# Mutating an antibody Fv against GD13993

The target, GD13993 from the melanogaster subgroup: MPTFEEIVEKAKNFKNLPSKEEFLEFYGYYKQATVGDCNIEEPEDEEKKARYNAWKSKAGLTAEDAKAYYIEVYKKYAPQYE

The starting Fv: VH: QVQLVESGPGLVQPSQSLSITCTVSGFSLSSYPYHWVRQSPGKGLEWLGVIAWFDLKFYNAAFISRLSITKDNSKSQVFFKMNSLQPNDTAVYYCDRADGPTRGFEYWGQGTLVTVSA VL: DVLMTQSPLSLPVSLGDQASISCRSSQTLQNSNGTNLLEWYLQKPGQSPKLLIYKASNRSYGVPDRFSGSGSGTDFTLKISRVEAEDLGVYYCFQRRHRPYTFGGGTKLEIK

The predicted pose of the binder on its target:
């Protein structure tokens, strides 16, 4: 089975852009998995705020669980981007 | 109404850099992907790259060593920079907006002619 | 890179005729979900290209229903049921399945 790190690389190499919502779903689990609970103040910039909210919404997940959810998000979306 | 306007230098000397600004009006820049395409008599239409939400970028591999696409959401501008221009880079350069990641280019600028002198 | 081959290179017509333009790709443009990532554009003299069709068969906003796209995989067709003067120009197919995305060489629709 591919590792989390391998799946992250595959998602970065999608043949087409993910939607904004798909990107944010990947981003939230990625930040929770690699950093842990959101530890920044809410930003003012629209795009930074969207990333902040996606990350903050995953608070409380362990790194192991966040990695597992990231892989499930990848499996959900990958067919259309391969 | 959505409008995209390219602003570029017109004439560029060989080996110099090209900078083009695409100014977008009518909608938020952060909501859409912006593609760059050029058109020349010798090579026709060529896709150069895209920038989208969260600064996601893809470049045409043939140009990746000399191409940089950036944006400034607060100014509603997308920036195209290409280094080391040669005469065969002479083309009309377009910025284009797609309505989504797999949607077509619904909006095109008028294009800006860039000529690289001999 | 995916090669996009259009035929014919020039298509002379009379107004009111049906026109048919072919585009073939060197690799399948269909993704794993069955979506064909193929677009058609019209460029009139002195103008930027204009999107007509995306995903092989979907008309863009404001495009008349006399334009229809069809095909799958590697073979695609644009049909115009009744050519009008405003339809004249160069038609390009464009693939969005494989990076770098690539255009066809164009088909010029012109009056006999």
């Amino acid at each position: 089975m591919p590792t989390f790190e391998e799946i992250v690389e595959k998602a970065k190499n999608f043949k087409n852009l993910p939607s904004k919502e798909e990107f944010l779903e990947f981003y939230g689990y990625y930040k929770q998995a690699t950093v842990g609970d959101c530890n920044i103040e809410e930003p003012e910039d629209e795009e930074k705020k969207a990333r902040y909210n996606a990350w903050k919404s995953k608070a409380g997940l362990t790194a192991e669980d966040a990695k597992a959810y990231y892989i499930e998000v990848y499996k959900k979306y990958a067919p259309q981007y391969e | 109404q959505v409008q995209l306007v390219e602003s570029g230098p017109g004439l560029v000397q060989p080996s110099q850099s090209l900078s083009i600004t695409c100014t977008v009006s009518g909608f938020s820049l952060s909501s859409y992907p912006y593609h760059w395409v050029r058109q020349s008599p010798g090579k026709g239409l060529e896709w150069l790259g895209v920038i989208a939400w969260f600064d996601l970028k893809f470049y045409n591999a043939a140009f990746i060593s000399r191409l940089s696409i950036t944006k400034d959401n607060s100014k509603s501008q997308v920036f195209f920079k290409m280094n080391s221009l040669q005469p065969n880079d002479t083309a009309v350069y377009y910025c284009d907006r797609a309505d989504g990641p797999t949607r077509g280019f619904e909006y095109w600028g008028q294009g800006t002619l860039v000529t690289v002198s001999a | 890179d995916v090669l996009m081959t259009q035929s014919p290179l020039s298509l002379p017509v009379s107004l009111g005729d049906q026109a048919s333009i072919s585009c073939r790709s060197s690799q399948t443009l269909q993704n794993s979900n069955g979506t064909n990532l193929l677009e058609w554009y019209l460029q009139k003299p002195g103008q930027s290209p204009k999107l007509l069709i995306y995903k092989a068969s979907n008309r863009s906003y404001g495009v008349p229903d006399r334009f229809s796209g069809s095909g799958s995989g590697t073979d695609f067709t644009l049909k115009i049921s009744r050519v009008e003067a405003e339809d004249l120009g160069v038609y390009y197919c464009f693939q969005r399945r494989h990076r770098p995305y690539t255009f066809g060489g164009g088909t010029k629709l012109e009056i006999k």

The site includes the target's loop from F14 to S19, the helical residues K20, F23, L24, E47, A50 and R51, and the tail from P79 to E82. Numbering is sequential along each chain, and residues marked heavy or light belong to the antibody. Every structure and every gain, loss or tie below is computed, not measured. Each variant is built on and compared with the incumbent, the best design so far.

1. What do heavy F54L, L56Y and F58V do together? They are predicted to destabilize the complex severely. In CDR-H2, F54 lies among target K20, F23, L24, E47, A50 and R51, L56 meets L17, P18 and F23, and F58 meets N16 and L17. The variant has no reliable pose, and no single mutation can be blamed.

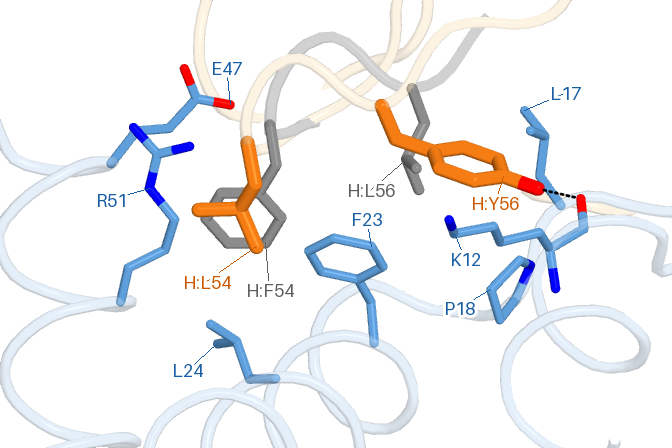
Heavy F54L and L56Y near target L17, F23 and L24, with old side chains gray, new ones orange and target residues blue. The close-ups each come from a single predicted structure, whose polar contacts are dashed; a bond that most other predictions lack is treated as absent in the text.

2. How does heavy F54R fare alone? It ranks far lower, and its pose is uncertain. Arginine would bring a charge to the spot between target F23 and L24, close to positive K20 and R51, which probably suits a hydrophobic side chain better.

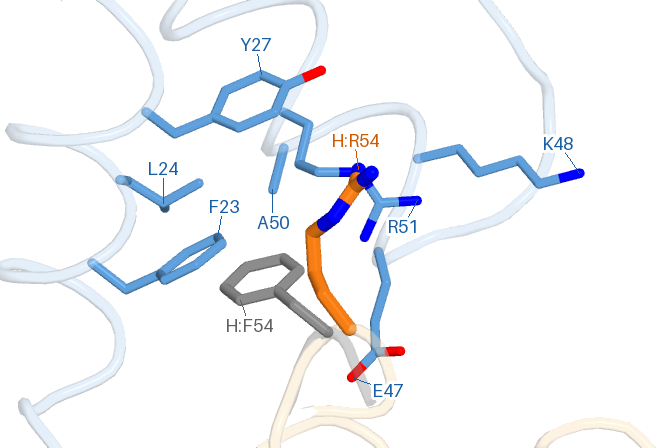
Heavy F54R laid onto the earlier design's pose, near target F23, L24, E47 and R51.

3. What follows from heavy L56W? Predicted affinity falls. Tryptophan touches target L17, P18 and F23 just as leucine does, but heavy P101 loses contact with L17. The bulkier ring may disturb the fit around that loop.

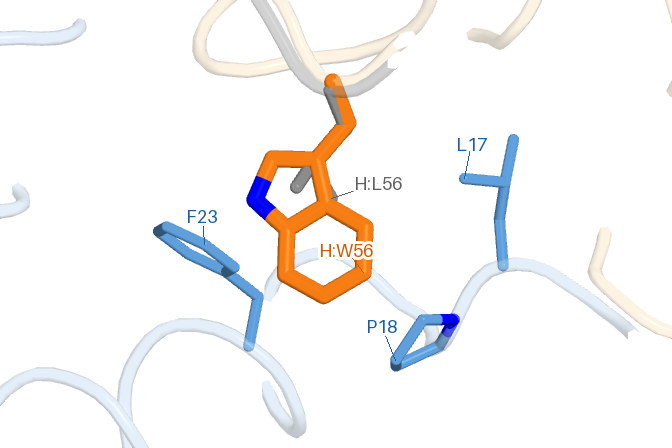
Heavy L56W with target L17, P18 and F23.

4. What about light S32W, in CDR-L1? The ranking holds roughly level, so the incumbent stays. Serine touches target P79 and hydrogen-bonds to its backbone, whereas tryptophan rests against Q80. A few contacts elsewhere lapse too, suggesting that this edge tolerates rearrangement.

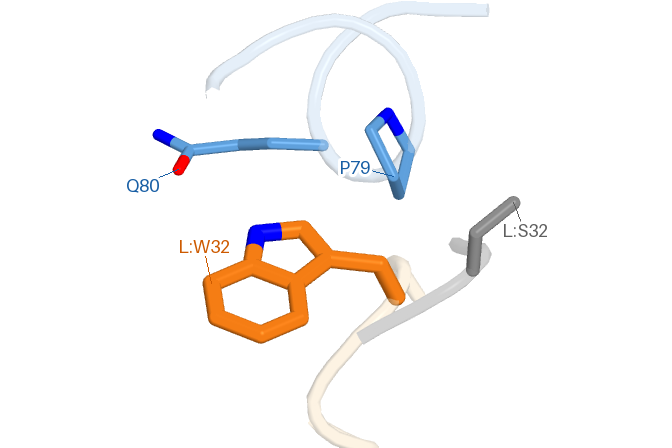
Light S32W with target P79 and Q80.

5. Does heavy F58W change anything? Predicted binding is about the same, and F58 stays. The larger ring adds target F14 and K15 to N16 and L17, but heavy W53 loses its hydrogen bond to the P18 backbone and heavy L56 leaves P18. Gains and losses may cancel.

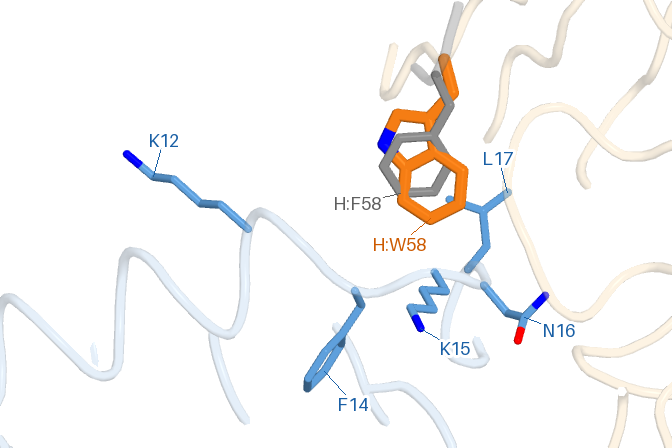
Heavy F58W with target F14, K15, N16 and L17.

6. How do heavy S31A, F54W and P101R combine? They are predicted to diminish binding. Alanine, like serine, only grazes target K20, and tryptophan keeps most of the F54 contacts, though not A50. In CDR-H3, proline lies against target L17, P18 and S19, while arginine finds no stable partner. That loss is a plausible cause, but is not isolated.

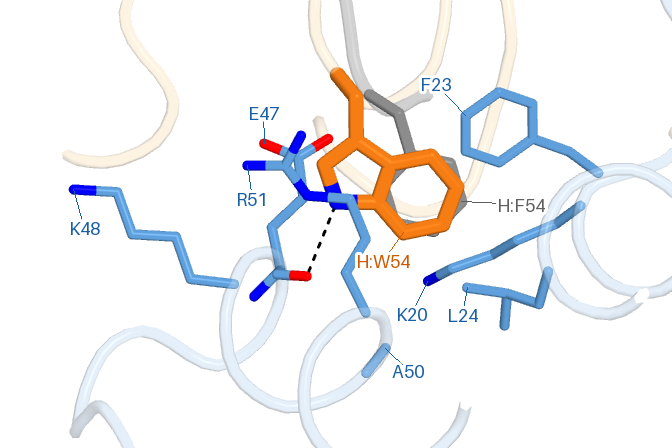
Heavy F54W with target K20, F23, L24, E47 and R51.

7. What is the effect of heavy A52V? The variant ranks lower. Valine still touches target L17, but heavy L56 loses L17 and heavy P101 loses P18. Despite new hydrogen bonds elsewhere, the branched side chain seems to crowd a space that alanine fits.

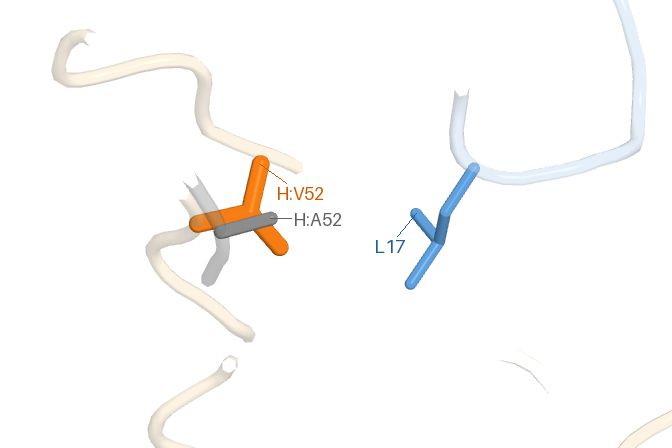
Heavy A52V with target L17.

8. What happens with heavy L56D plus light R97V and R99W? Predicted affinity drops, and no pose is dependable. Aspartate puts a charge where leucine meets hydrophobic target residues. In CDR-L3, valine removes a like charge near target K15, but the replaced R97 and R99 also hydrogen-bond to the backbones of target E82 and F14, respectively. These effects cannot be separated.

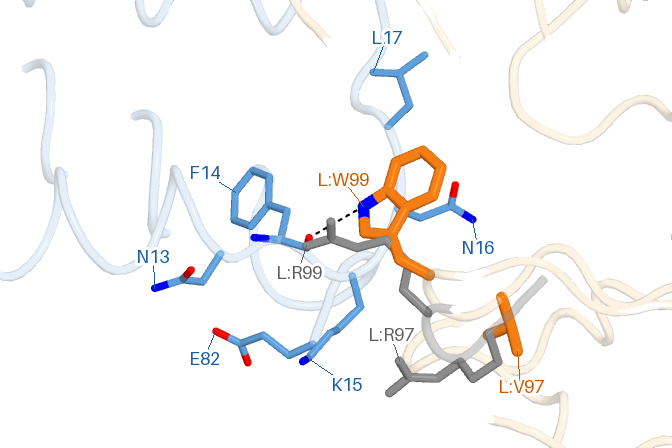
Light R97V and R99W near target F14, K15 and E82.

9. Where does light S32N land? It roughly ties with the incumbent and is not kept. Asparagine still touches target P79, now hydrogen-bonding backbone to backbone, as light N33 also does. Such bonds need no particular side chain, which may explain the tolerance here.

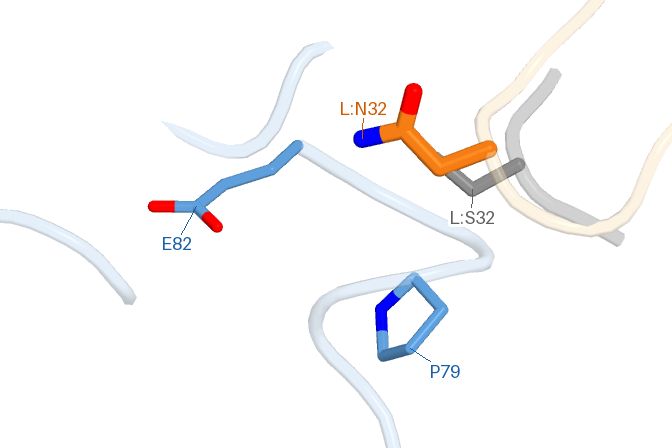
Light S32N with target P79 and E82.

10. What does heavy S31D do in CDR-H1? It is predicted to stabilize the complex. Serine hardly reaches target K20, whereas aspartate forms a salt bridge with it. Pairing opposite charges while leaving other contacts intact is the likely benefit, and this variant becomes the incumbent.

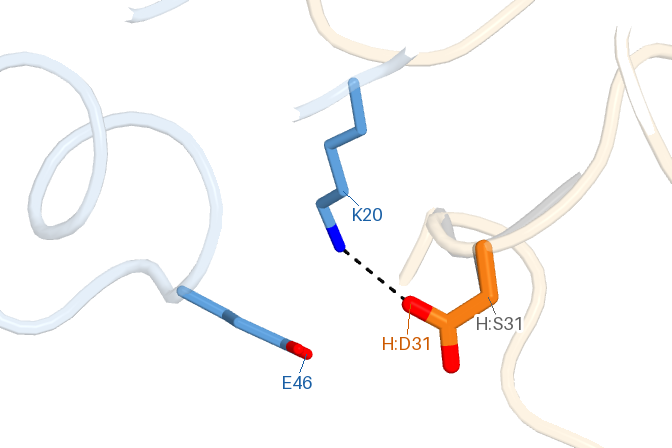
Heavy S31D with target K20 and E46.

11. How do heavy A52F, W53Y and L56T fare together? Predicted affinity falls sharply, with no trustworthy pose. In the incumbent, W53 hydrogen-bonds to the target P18 backbone and lies along S19 and K20. Phenylalanine at 52 may worsen the crowding inferred for valine, and threonine is more polar than leucine, but each mutation's share is unknown.

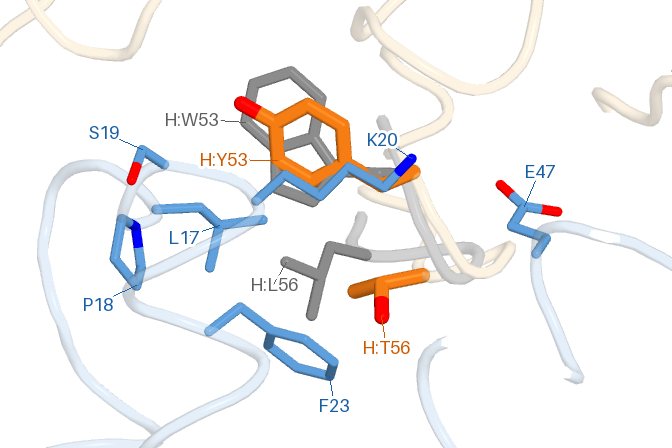
Heavy W53Y and L56T near target L17, P18, K20 and F23.

12. What comes of light R96N? It ranks higher and is carried forward. Both residues hydrogen-bond to target N16 through their own backbone, so the contacts do not explain the gain. Removing a positive charge from a loop that faces target K15 may help.

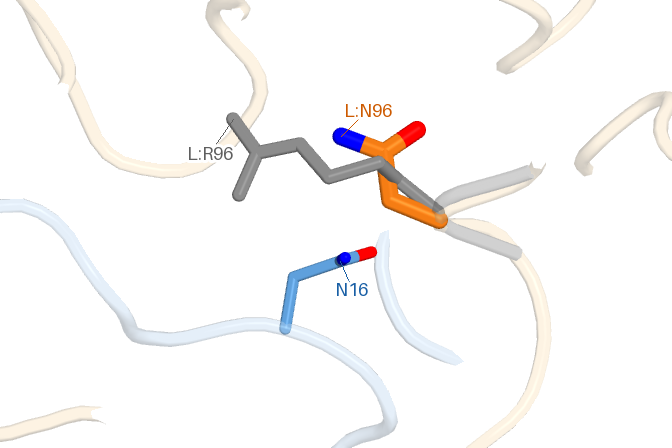
Light R96N with target N16.

13. Does heavy S30A make a difference? Predicted binding hardly moves, and serine stays. Alanine keeps the contact with target E47, although the hydrogen bond from this residue's backbone to K20 disappears. Neither that bond nor the hydroxyl appears essential.

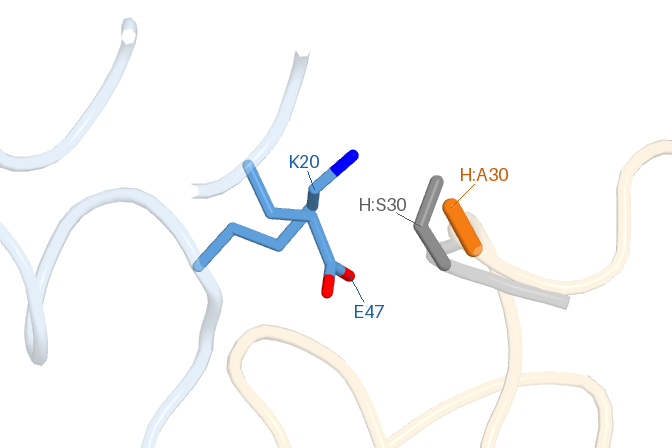
Heavy S30A with target K20 and E47.

14. What do light S32G, N33A and N96L do as a set? They are predicted to boost binding, and all pass into the incumbent. G32 and A33 both hydrogen-bond backbone to backbone with target P79, replacing the serine's contacts with P79 and the asparagine's with Q80. L96 keeps the backbone bond to N16, while heavy L56 now touches only F23. Smaller side chains may let CDR-L1 approach the target's tail, though no mutation can be credited alone.

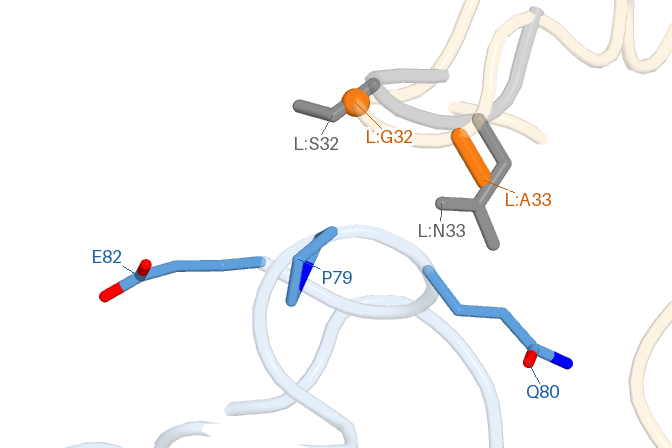
Light S32G and N33A with target P79, Q80 and E82.

15. How does heavy L56I compare? It is predicted to destabilize the complex. Isoleucine keeps target F23 and adds L17, which heavy P33 and A52 also regain, so the contacts do not account for the decline. Branching nearer the backbone may fit less comfortably than leucine's shape.

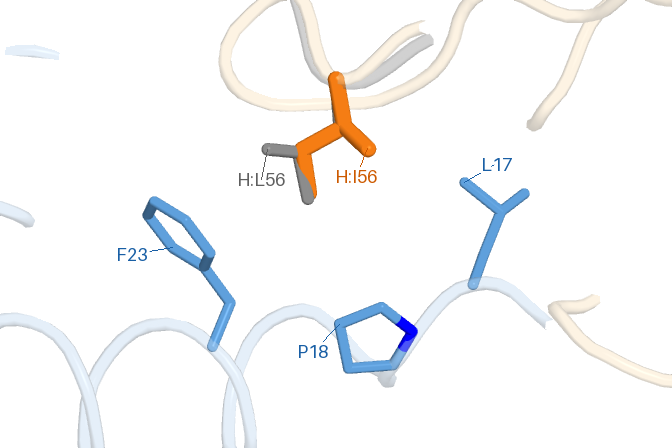
Heavy L56I with target L17, P18 and F23.

16. What results from heavy V50I and F54D with light Y101N? The variant ranks far lower and cannot be placed with confidence. V50 touches target L17, and light Y101 hydrogen-bonds to N16 and the K15 backbone, a reach that asparagine may lack. Aspartate at 54 would put a charge beside target F23, L24 and negative E47. That echoes F54R, though any of these mutations could contribute.

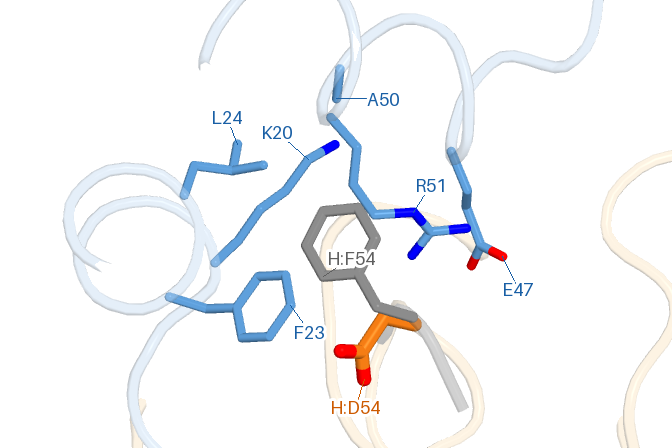
Heavy F54D near target F23, L24, E47 and R51.

17. What about heavy F54L with light A33L and L96I? Predicted affinity is essentially unchanged, and the incumbent stays. L54 retains all the phenylalanine's partners except target A50 and adds a bond from its backbone to R51. L33 trades its backbone bond for contact with P79 and Q80, and I96 keeps the bond to N16. Leucine can evidently serve at 54 in this setting, hinting that the loss in variant 1 involved the other mutations.

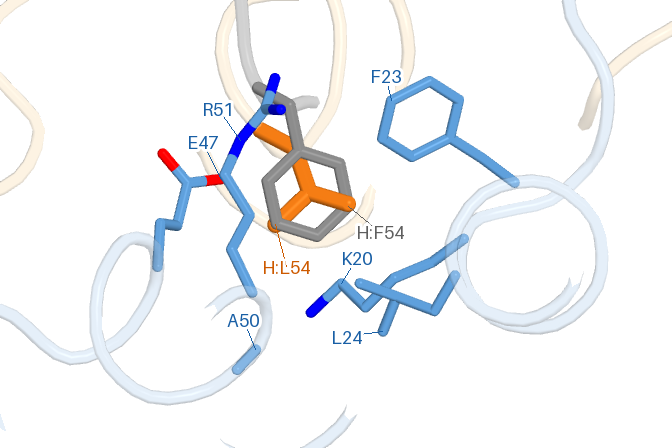
Heavy F54L with target K20, F23, L24, E47 and R51.

18. How do heavy L56F and P101Y with light Y101P turn out? They are predicted to diminish binding greatly. F56 adds target L17 to F23, and the new heavy tyrosine meets N16 and L17 instead of P18 and S19. The light proline loses the hydrogen bonds to K15 and N16, and heavy W53 loses its bond to P18. These losses probably outweigh the new packing, though no mutation is isolated.

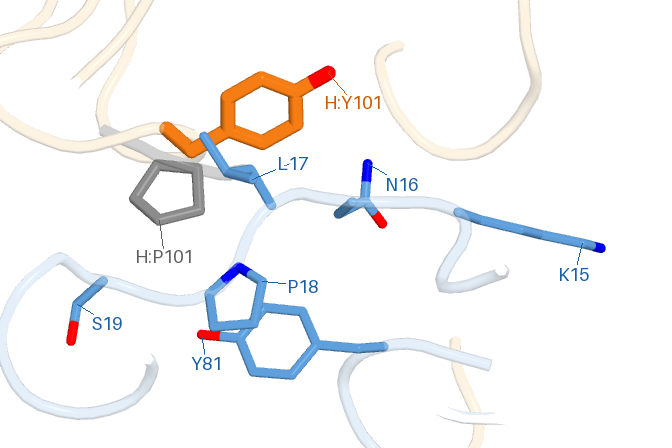
Heavy P101Y with target N16, L17, P18 and S19.

The best design comes from variant 14 and carries heavy S31D with light S32G, N33A and R96L. It ranks far higher than the start, and its predicted interface is confident.

Its sequence: VH: QVQLVESGPGLVQPSQSLSITCTVSGFSLSDYPYHWVRQSPGKGLEWLGVIAWFDLKFYNAAFISRLSITKDNSKSQVFFKMNSLQPNDTAVYYCDRADGPTRGFEYWGQGTLVTVSA VL: DVLMTQSPLSLPVSLGDQASISCRSSQTLQNGAGTNLLEWYLQKPGQSPKLLIYKASNRSYGVPDRFSGSGSGTDFTLKISRVEAEDLGVYYCFQLRHRPYTFGGGTKLEIK

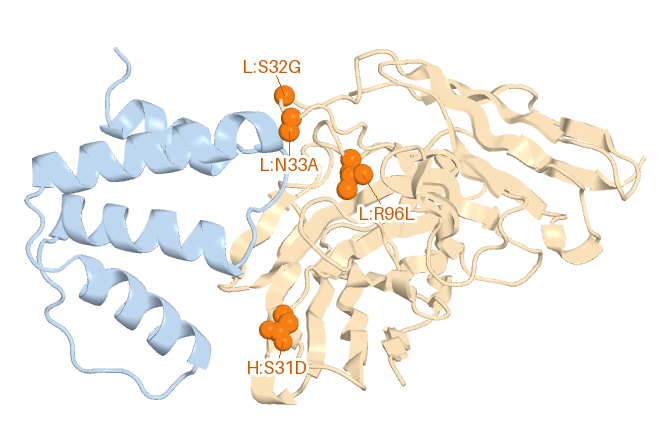
The final complex, with the target pale blue, the antibody pale orange and side chains that differ from the start as orange spheres.

The predictions favor a hydrophobic side chain at heavy 54, against target F23 and L24: phenylalanine, or possibly leucine, and not a charged residue. Around the target's L17 loop they favor a small alanine at heavy 52 and leucine at heavy 56, where every variant with a replacement ranks lower. Heavy 58 accepts phenylalanine or tryptophan. Heavy W53, heavy P101 and light Y101 also hold this loop and seem worth keeping, although they are only ever changed alongside other residues.

At the edges, the predictions favor aspartate at heavy 31 to pair with target K20, and an uncharged residue in place of arginine at light 96. Light 32 and 33 are tolerant, with glycine and alanine in the best design, bonding to target P79 through the backbone. Added bulk or extra contacts alone do not reliably raise predicted affinity.